Biochemist: The target is phosphoglycerate dehydrogenase from Bifidobacterium moukalabense: MNNVLSIAWKLEWLQVHGYVREINGEQTLSTKALSLISKVPVVRLRLAVAKGMLEEGNTFHIPEDMLRDMRRGIKELQAKYNTTSMIEILYAEATK

The starting nanobody, numbered sequentially along its chain, is: QVQLQESGGGLVQAGGSLRLSCAASRSIDEFYEINWYRQPPGMQRELVATILAELFRGYADSVKGRFTISRDRARNTVYLQMNSLKPEDTGVYYCNALLSDLSSDDDYDYWGQGTQVTVSS

The predicted pose of the binder on its target:
Amino acid sequence: MNNVLSIAWKLEWLQVHGYVREINGEQTLSTKALSLISKVPVVRLRLAVAKGMLEEGNTFHIPEDMLRDMRRGIKELQAKYNTTSMIEILYAEATK
Amino acid sequence: QVQLQESGGGLVQAGGSLRLSCAASRSIDEFYEINWYRQPPGMQRELVATILAELFRGYADSVKGRFTISRDRARNTVYLQMNSLKPEDTGVYYCNALLSDLSSDDDYDYWGQGTQVTVSS
């Protein structure tokens, strides 16, 4: 029954469960959430955070190789779920 | 087939603010990545701000804390709020958006024509 749940409901669920936070009126992904939608391992993302190359909730610079891997992962998941909605994809990955 | 149109550039004194707009001819929810780039005089184009996967935002170190990217889905418009402007922020600012074609492996990469920002000292 996932297709009867609204995007708004799914976004609220993601917020309550720590995947999405509101910062200055804008929605922002946690590092765990970014890993889920990009297929980049969370360890790699956390290492980038520790080096100051990525900030949870914001980025300074995304290294080109990491950005390329994120884009590839996003495209793979869009194809898997046949949608461009990243909220739908994140919800589906988080509730597997 | 997608048109992006920037506006809101101009001449401003250091310390001032501008808000750039990028109007899209399609729903901005269809793009997995939306960016602002800038090209300073005589230099290569550089990434300034990004929205990735609808929900992830990022900023170049040189603008963090001063610039904010946002969007208005109802108006199919992306904004770049630029505060505490400095002369080094001078350049042509471009809106860029990436769309995946779900029926192929190709991405579609769209660019606006740019809007000039000039910050005087």
């Amino acid at each position: 029954m996932n297709n009867v749940l609204s995007i708004a409901w799914k976004l609220e669920w993601l917020q309550v469960h720590g995947y999405v936070r509101e910062i200055n009126g804008e929605q922002t992904l946690s590092t765990k959430a970014l890993s889920l939608i990009s297929k980049v391992p969370v360890v790699r993302l956390r290492l980038a955070v520790a080096k100051g190359m990525l900030e949870e909730g914001n980025t300074f610079h995304i290294p080109e190789d990491m950005l390329r891997d994120m884009r590839r992962g996003i495209k793979e998941l869009q194809a898997k779920y046949n949608t461009t909605s990243m909220i739908e994809i994140l919800y589906a990955e988080a509730t597997k | 087939q997608v048109q992006l149109q920037e506006s809101g550039g101009g001449l401003v004194q250091a310390g001032g603010s501008l808000r750039l707009s990028c109007a899209a001819s399609r729903s901005i929810d269809e793009f997995y990545e939306i960016n602002w780039y800038r090209q300073p005089p005589g230099m290569q184009r550089e990434l300034v701000a990004t929205i990735l996967a609808e929900l992830f935002r990022g900023y170049a170190d040189s603008v963090k804390g001063r610039f904010t990217i946002s969007r208005d889905r109802a108006r199919n418009t992306v904004y770049l709020q630029m505060n505490s402007l400095k002369p080094e922020d001078t350049g042509v600012y471009y809106c860029n958006a990436l769309l995946s074609d779900l029926s192929s492996d190709d991405d579609y990469d769209y660019w606006g024509q740019g809007t000039q920002v000039t910050v005087s000292s």

Every structure and binding outcome here is a prediction from modelled complexes, not a measurement.

The first candidate puts aspartate in place of both Tyr32 and Glu33 in the binder's CDR1, and glutamine in place of Leu55 in CDR2. What happens?

Structural biologist: Predicted affinity falls, so the starting design remains the parent sequence. Originally, Tyr32 rests against target Arg71 and Ile74, Glu33 forms a salt bridge with that arginine, and Leu55 lies against target Gln27 and Leu29. The mutant cannot be placed reliably, so no single mutation takes the blame.

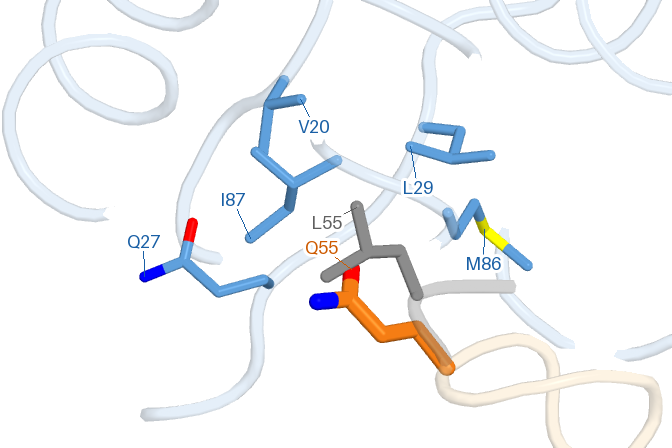
Glutamine in place of Leu55, with the old side chain gray, the new one orange, and target residues including Gln27 and Leu29 blue. These views use one predicted model apiece and draw its polar contacts as dashes; the description keeps to bonds found in a majority of the models.

Biochemist: What about leucine in place of Tyr59, in CDR2?

Structural biologist: Predicted affinity holds steady, and the mutation is not kept. The tyrosine only grazes target Asn58 and Phe60. With leucine there, binder positions 57 and 59 gain backbone hydrogen bonds to Asn58, without evident benefit.

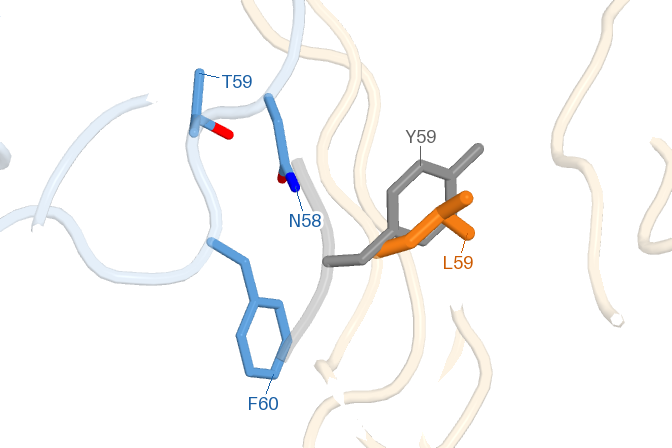
Leucine in place of Tyr59, beside target Asn58, Thr59 and Phe60.

Biochemist: And glutamine in place of Ser100, in CDR3?

Structural biologist: The modelled interface improves, and this becomes the parent sequence. Serine hydrogen-bonds to target Gln78. Glutamine does too, but also lies against target Lys75 and bonds to its backbone. Its longer reach along this helix probably explains the gain.

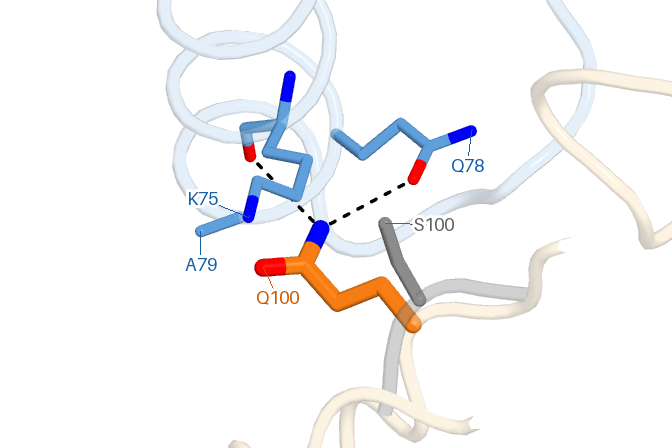
Glutamine in place of Ser100, with target Lys75, Gln78 and Ala79.

Biochemist: How does threonine in place of Tyr32 fare?

Structural biologist: It is less likely to bind, by the model, so tyrosine stays. In the parent sequence, the ring spans target Arg71 and Lys75. Threonine meets Ile74 instead, and binder Gln100 loses its bond to the Lys75 backbone. A small side chain seems unable to cover those long target side chains as the ring does.

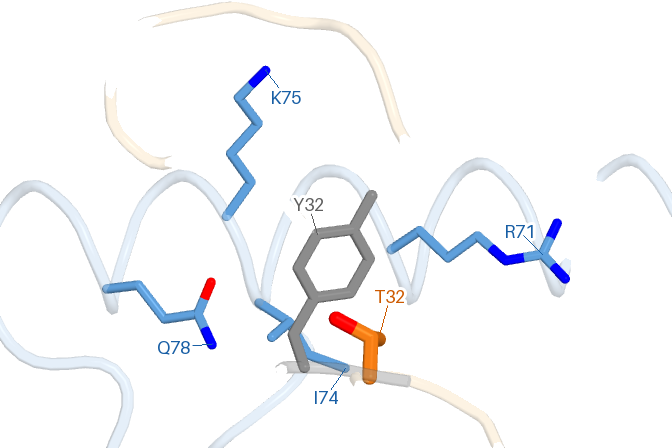
Threonine in place of Tyr32, near target Arg71, Ile74 and Lys75.

Biochemist: Suppose we combine alanine in place of Phe56 and serine in place of Gly58, in CDR2, with arginine in place of Leu102, in CDR3?

Structural biologist: Predicted affinity falls sharply, and none is kept. Phe56 normally sits among target Leu34, Leu54 and Ile62, while Leu102 lies against target Gln78 and the loop from Asn82 to Thr84. Gly58 has no consistent partner. Removing hydrophobic packing at both sites could be costly, but there is no dependable mutant complex to confirm that.

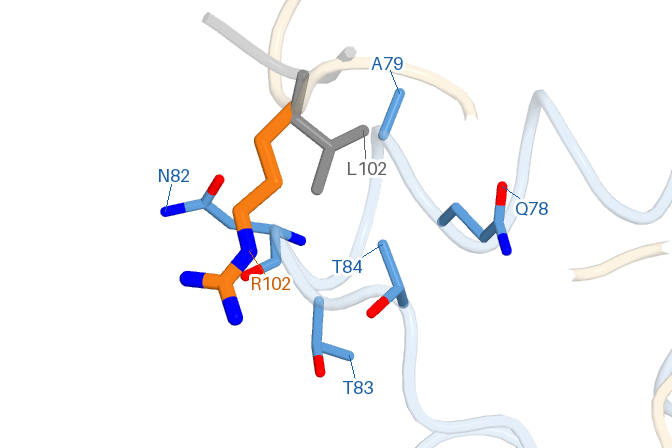
Arginine in place of Leu102, with target Gln78, Asn82, Thr83 and Thr84.

Biochemist: What does tryptophan in place of Ala53 do in CDR2?

Structural biologist: The candidate is far less likely to bind, by the model, and is dropped. Alanine's methyl group fits against target Ile74 and Met86. With tryptophan, no convincing binding arrangement emerges, plausibly because there is no room for an indole ring.

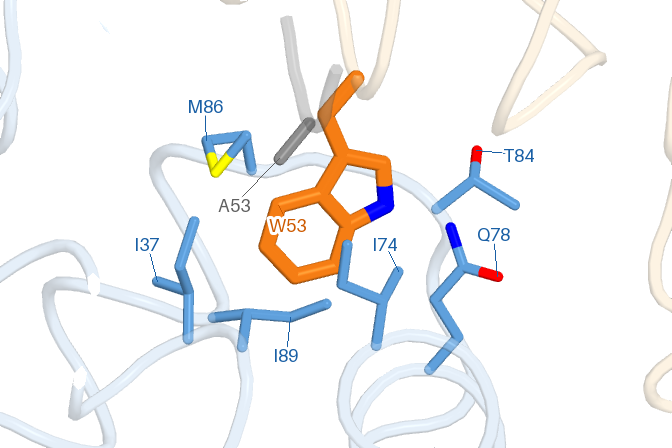
Tryptophan in place of Ala53, with target residues including Ile74 and Met86.

Biochemist: And next door, leucine in place of Glu54?

Structural biologist: Predicted affinity rises sharply, giving a new parent sequence. Glutamate touches target Met86, whereas leucine reaches both Met86 and Ile87. This hydrophobic patch probably prefers a nonpolar neighbour to a carboxylate. CDR1 also engages: binder Asp29 contacts Ile87 and forms a backbone hydrogen bond with Met86, while Glu30 bonds to target Thr84.

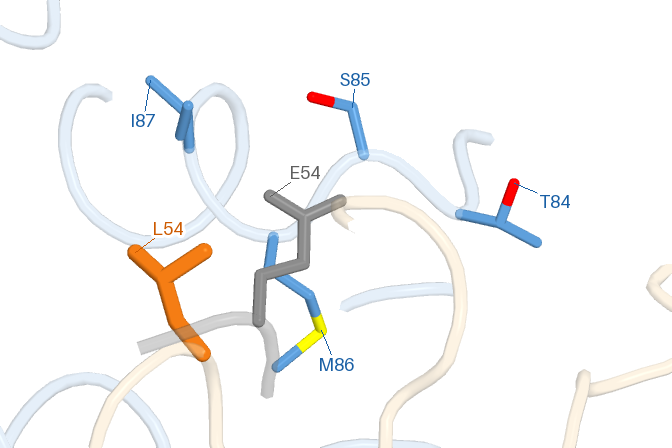
Leucine in place of Glu54, with target Thr84 through Ile87.

Biochemist: What about leucine in place of Phe56?

Structural biologist: The modelled interface improves, and leucine is carried forward. Both side chains contact target Leu34, Leu54 and Met70, with leucine trading Asn58 for Thr59. It may fit this hydrophobic surface more comfortably, though such similar contacts don't settle why.

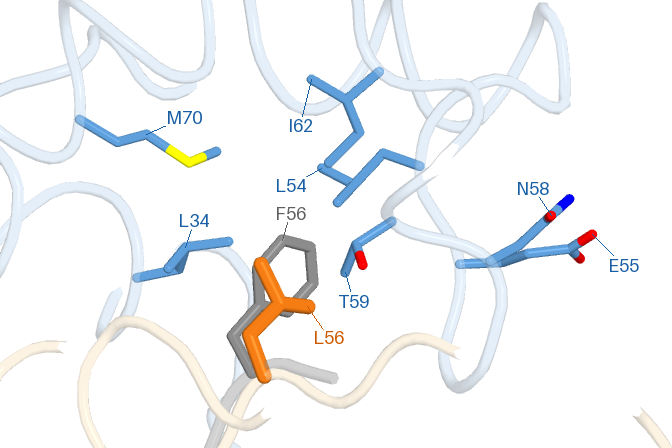
Leucine in place of Phe56, among target Leu34, Leu54, Thr59 and Met70.

Biochemist: In CDR1, how does aspartate in place of Glu30 do?

Structural biologist: Predicted affinity is essentially unchanged, so the parent sequence stands. The shorter acid preserves the packing and hydrogen bond with target Thr84 and adds a bond to the Ser85 backbone. That bond may do little more than replace one with water.

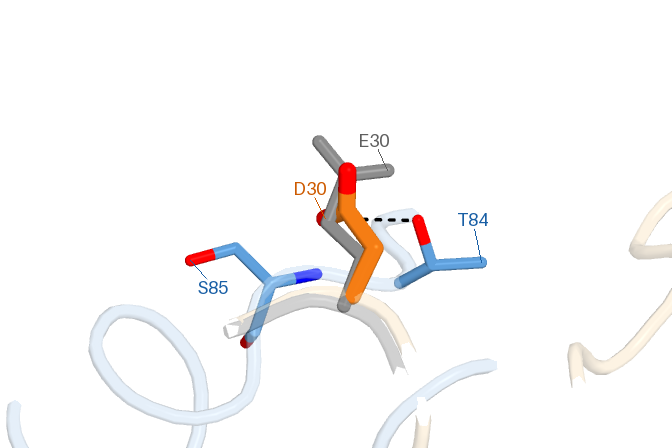
Aspartate in place of Glu30, beside target Thr84 and Ser85.

Biochemist: Now take tyrosine in place of Phe31, glycine in place of Tyr32, and phenylalanine in place of Leu56.

Structural biologist: The modelled interface deteriorates badly, and all are discarded. Position 31 in CDR1 contributes little contact either way. Glycine gives up the tyrosine's packing against target Arg71, Lys75 and Met86, while Phe56 still reaches Leu34 and Met70. The binder shifts, breaking the CDR1 hydrogen bonds from Asp29 to target Met86 and from Glu30 to Thr84. Earlier single mutations favor Tyr32 and Leu56, so losing either may contribute.

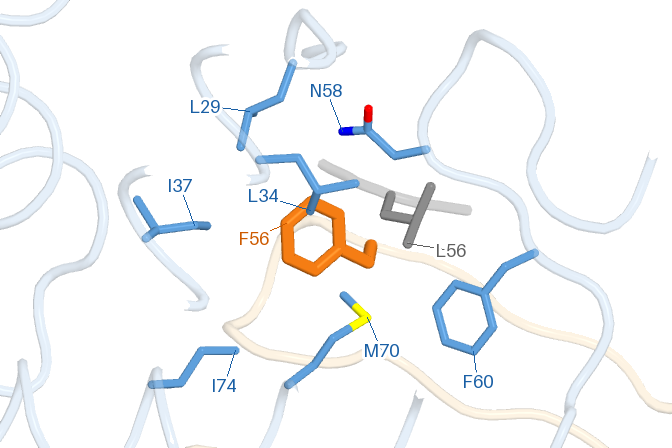
Phenylalanine in place of Leu56, among target Leu29, Leu34, Ile37 and Met70.

Biochemist: What about aspartate in place of Glu30, phenylalanine in place of Leu55, and serine in place of Tyr59?

Structural biologist: This candidate is more likely to bind, by the model, and all three enter the parent sequence. Phe55 retains contact with target Val20, Gln27 and Leu29, leaves Thr28, and extends to Leu11 and Ile87. Asp30 again bonds to the target's Ser85 backbone, and Ser59 only brushes Phe60. In the binder's framework, Arg71 now hydrogen-bonds to target Gln27, and Arg73 meets Ile87. The ring's wider hydrophobic coverage is a plausible cause, since Asp30 alone is neutral, but it is not isolated here.

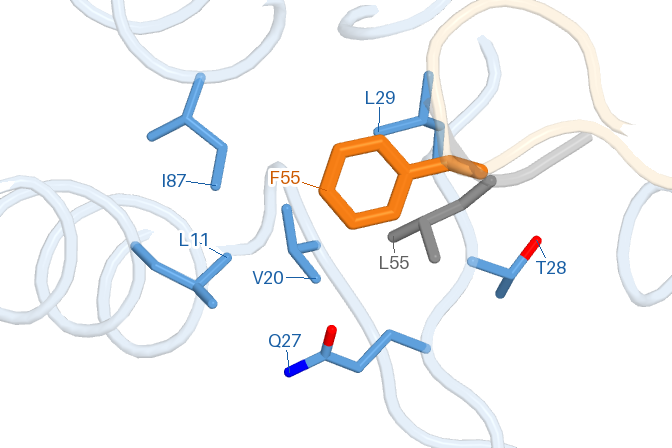
Phenylalanine in place of Leu55, with target Leu11, Val20, Gln27, Leu29 and Ile87.

Biochemist: Consider valine in place of Arg26 in CDR1, with arginine in place of Gln100 and glutamate in place of Asp107 in CDR3.

Structural biologist: Predicted affinity falls steeply, and the parent sequence stays. Binder position 26 hardly engages the target before or after. Arg100 gives up glutamine's hydrogen bonds and brings positive charge close to target Lys75, while Glu107 fails to keep aspartate's salt bridge to that lysine. Repulsion and lost charge pairing may compound each other.

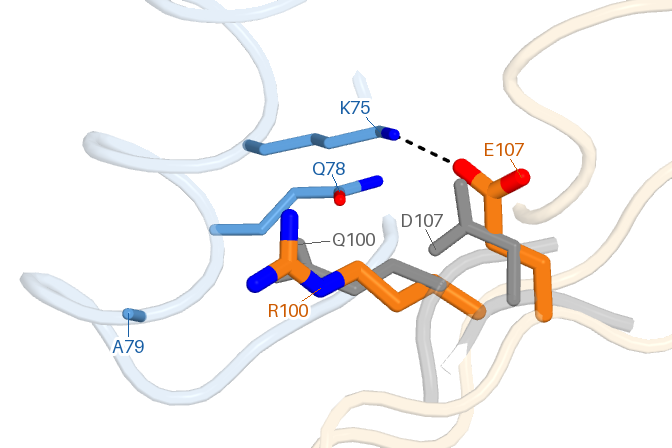
Arginine in place of Gln100 and glutamate in place of Asp107, with target Lys75 and Gln78.

Biochemist: And leucine in place of Gln100?

Structural biologist: It is about as likely to bind, by the model, so glutamine stays. Leucine loses the hydrogen bonds but still lies against target Lys75 and Gln78. That suggests glutamine's advantage over serine owes much to packing, or that leucine's hydrophobic surface compensates.

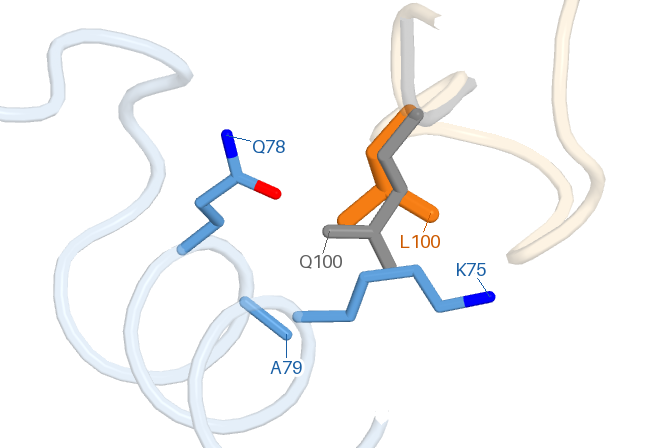
Leucine in place of Gln100, beside target Lys75, Gln78 and Ala79.

Biochemist: What follows from alanine in place of Gly58, proline in place of Ser59, and alanine in place of Asp107?

Structural biologist: The modelled interface deteriorates, so none is retained. Binder positions 58 and 59 remain peripheral, but neighbouring Arg57 loses its backbone hydrogen bond with target Thr59, perhaps because its own backbone is now more constrained. Ala107 also cannot form the salt bridge with target Lys75. Either loss could matter.

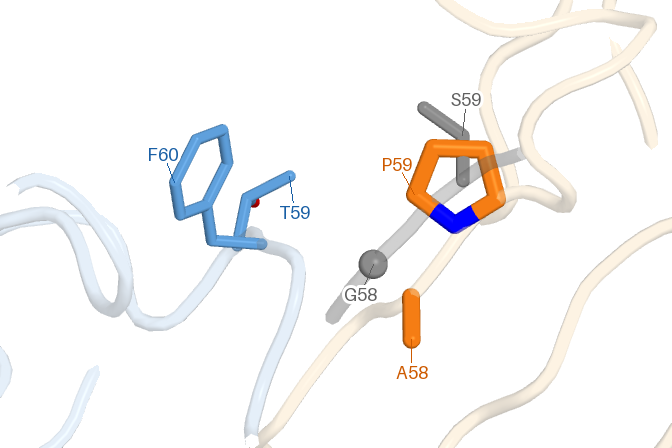
Alanine in place of Gly58 and proline in place of Ser59, near target Thr59 and Phe60.

Biochemist: How about serine in place of Arg26?

Structural biologist: Predicted affinity barely moves, and arginine remains. It only skims target Thr84, and serine finds no lasting partner, so there is apparently little to lose.

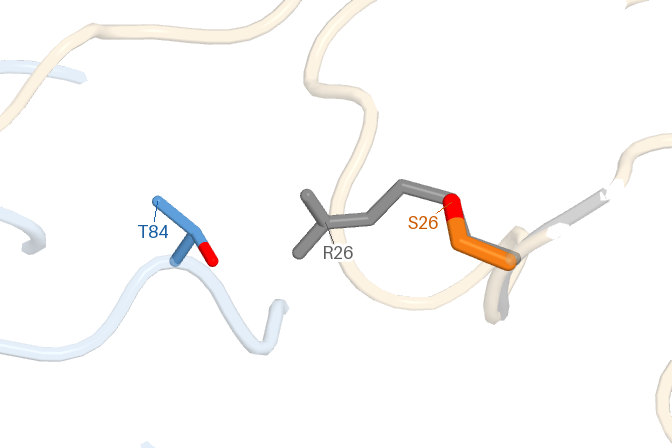
Serine in place of Arg26, with target Thr84.

Biochemist: And tyrosine in place of Gly58?

Structural biologist: The modelled interface is about as good as before, and glycine stays. The ring makes only glancing contact with target Phe60 and Ile62, adding little over glycine. Binder Arg57 gains packing against target Glu26, while binder Tyr32 and Phe55 lose some of theirs.

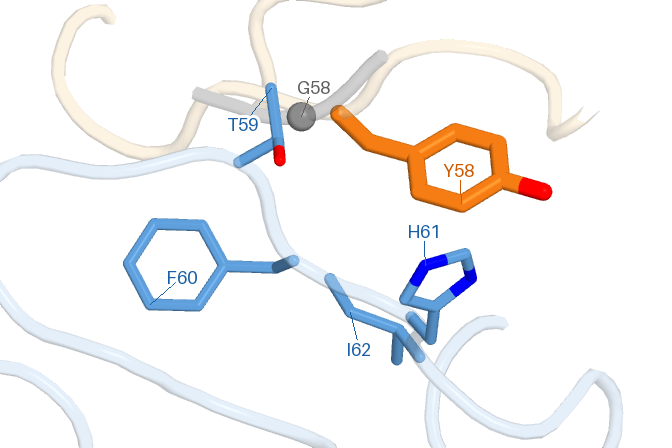
Tyrosine in place of Gly58, near target Thr59 through Ile62.

Biochemist: What does tyrosine in place of Asp107 do?

Structural biologist: Predicted affinity falls a long way, so aspartate is retained. The salt bridge to target Lys75 disappears, and the new ring scarcely reaches target Arg71. Binder Tyr32 also slips off Lys75 and Met86. Together with the candidates carrying glutamate or alanine here, this suggests that both aspartate's charge and its length matter.

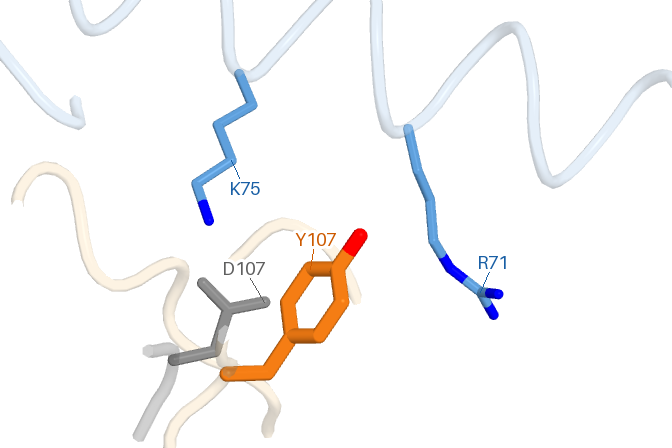
Tyrosine in place of Asp107, with target Arg71 and Lys75.

Biochemist: Which design comes out best overall?

Structural biologist: The one combining Asp30, Leu54, Phe55, Leu56, Ser59 and Gln100. Its interface is confidently modelled, and its predicted affinity is far above that of the starting design. Its sequence is: QVQLQESGGGLVQAGGSLRLSCAASRSIDDFYEINWYRQPPGMQRELVATILALFLRGSADSVKGRFTISRDRARNTVYLQMNSLKPEDTGVYYCNALLQDLSSDDDYDYWGQGTQVTVSS

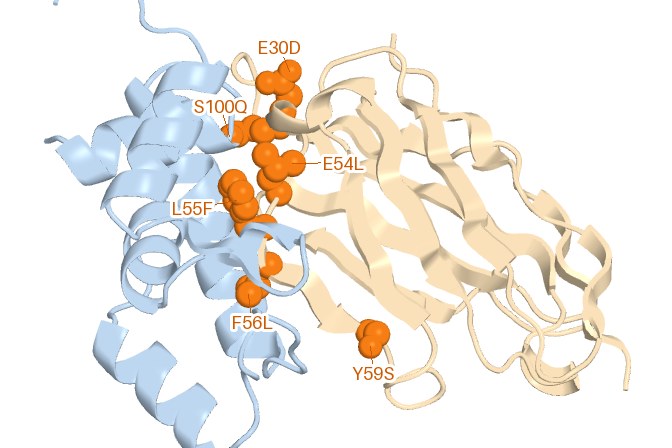
The final complex, with the target pale blue, the binder pale orange, and side chains that differ from the start as orange spheres.

Biochemist: So what does this target want from a binder?

Structural biologist: The predictions favor a hydrophobic CDR2 with well-matched sizes. Binder Leu54, against target Met86 and Ile87, gives the clearest gain. Position 53 suits a small alanine, and position 56 suits leucine against target Leu34. Phe55 covers target Leu11, Val20 and Leu29, although its benefit is seen only in combination. The backbone of binder Arg57 pairs with the target loop at Asn58 and Thr59.

Along the target helix from Arg71 to Gln78, they favor an aromatic Tyr32, glutamine or leucine at position 100, and Asp107 paired with Lys75. The binder's Glu33 salt bridge and Leu102 packing persist too, though neither residue is mutated alone. Binder positions 26, 30, 58 and 59 tolerate the single mutations tried.

The predictions argue against a bulky residue at 53, an acid at 54, shrinking Tyr32 or replacing Asp107. More tentatively, they disfavor proline at 59 and positive charge beside target Lys75.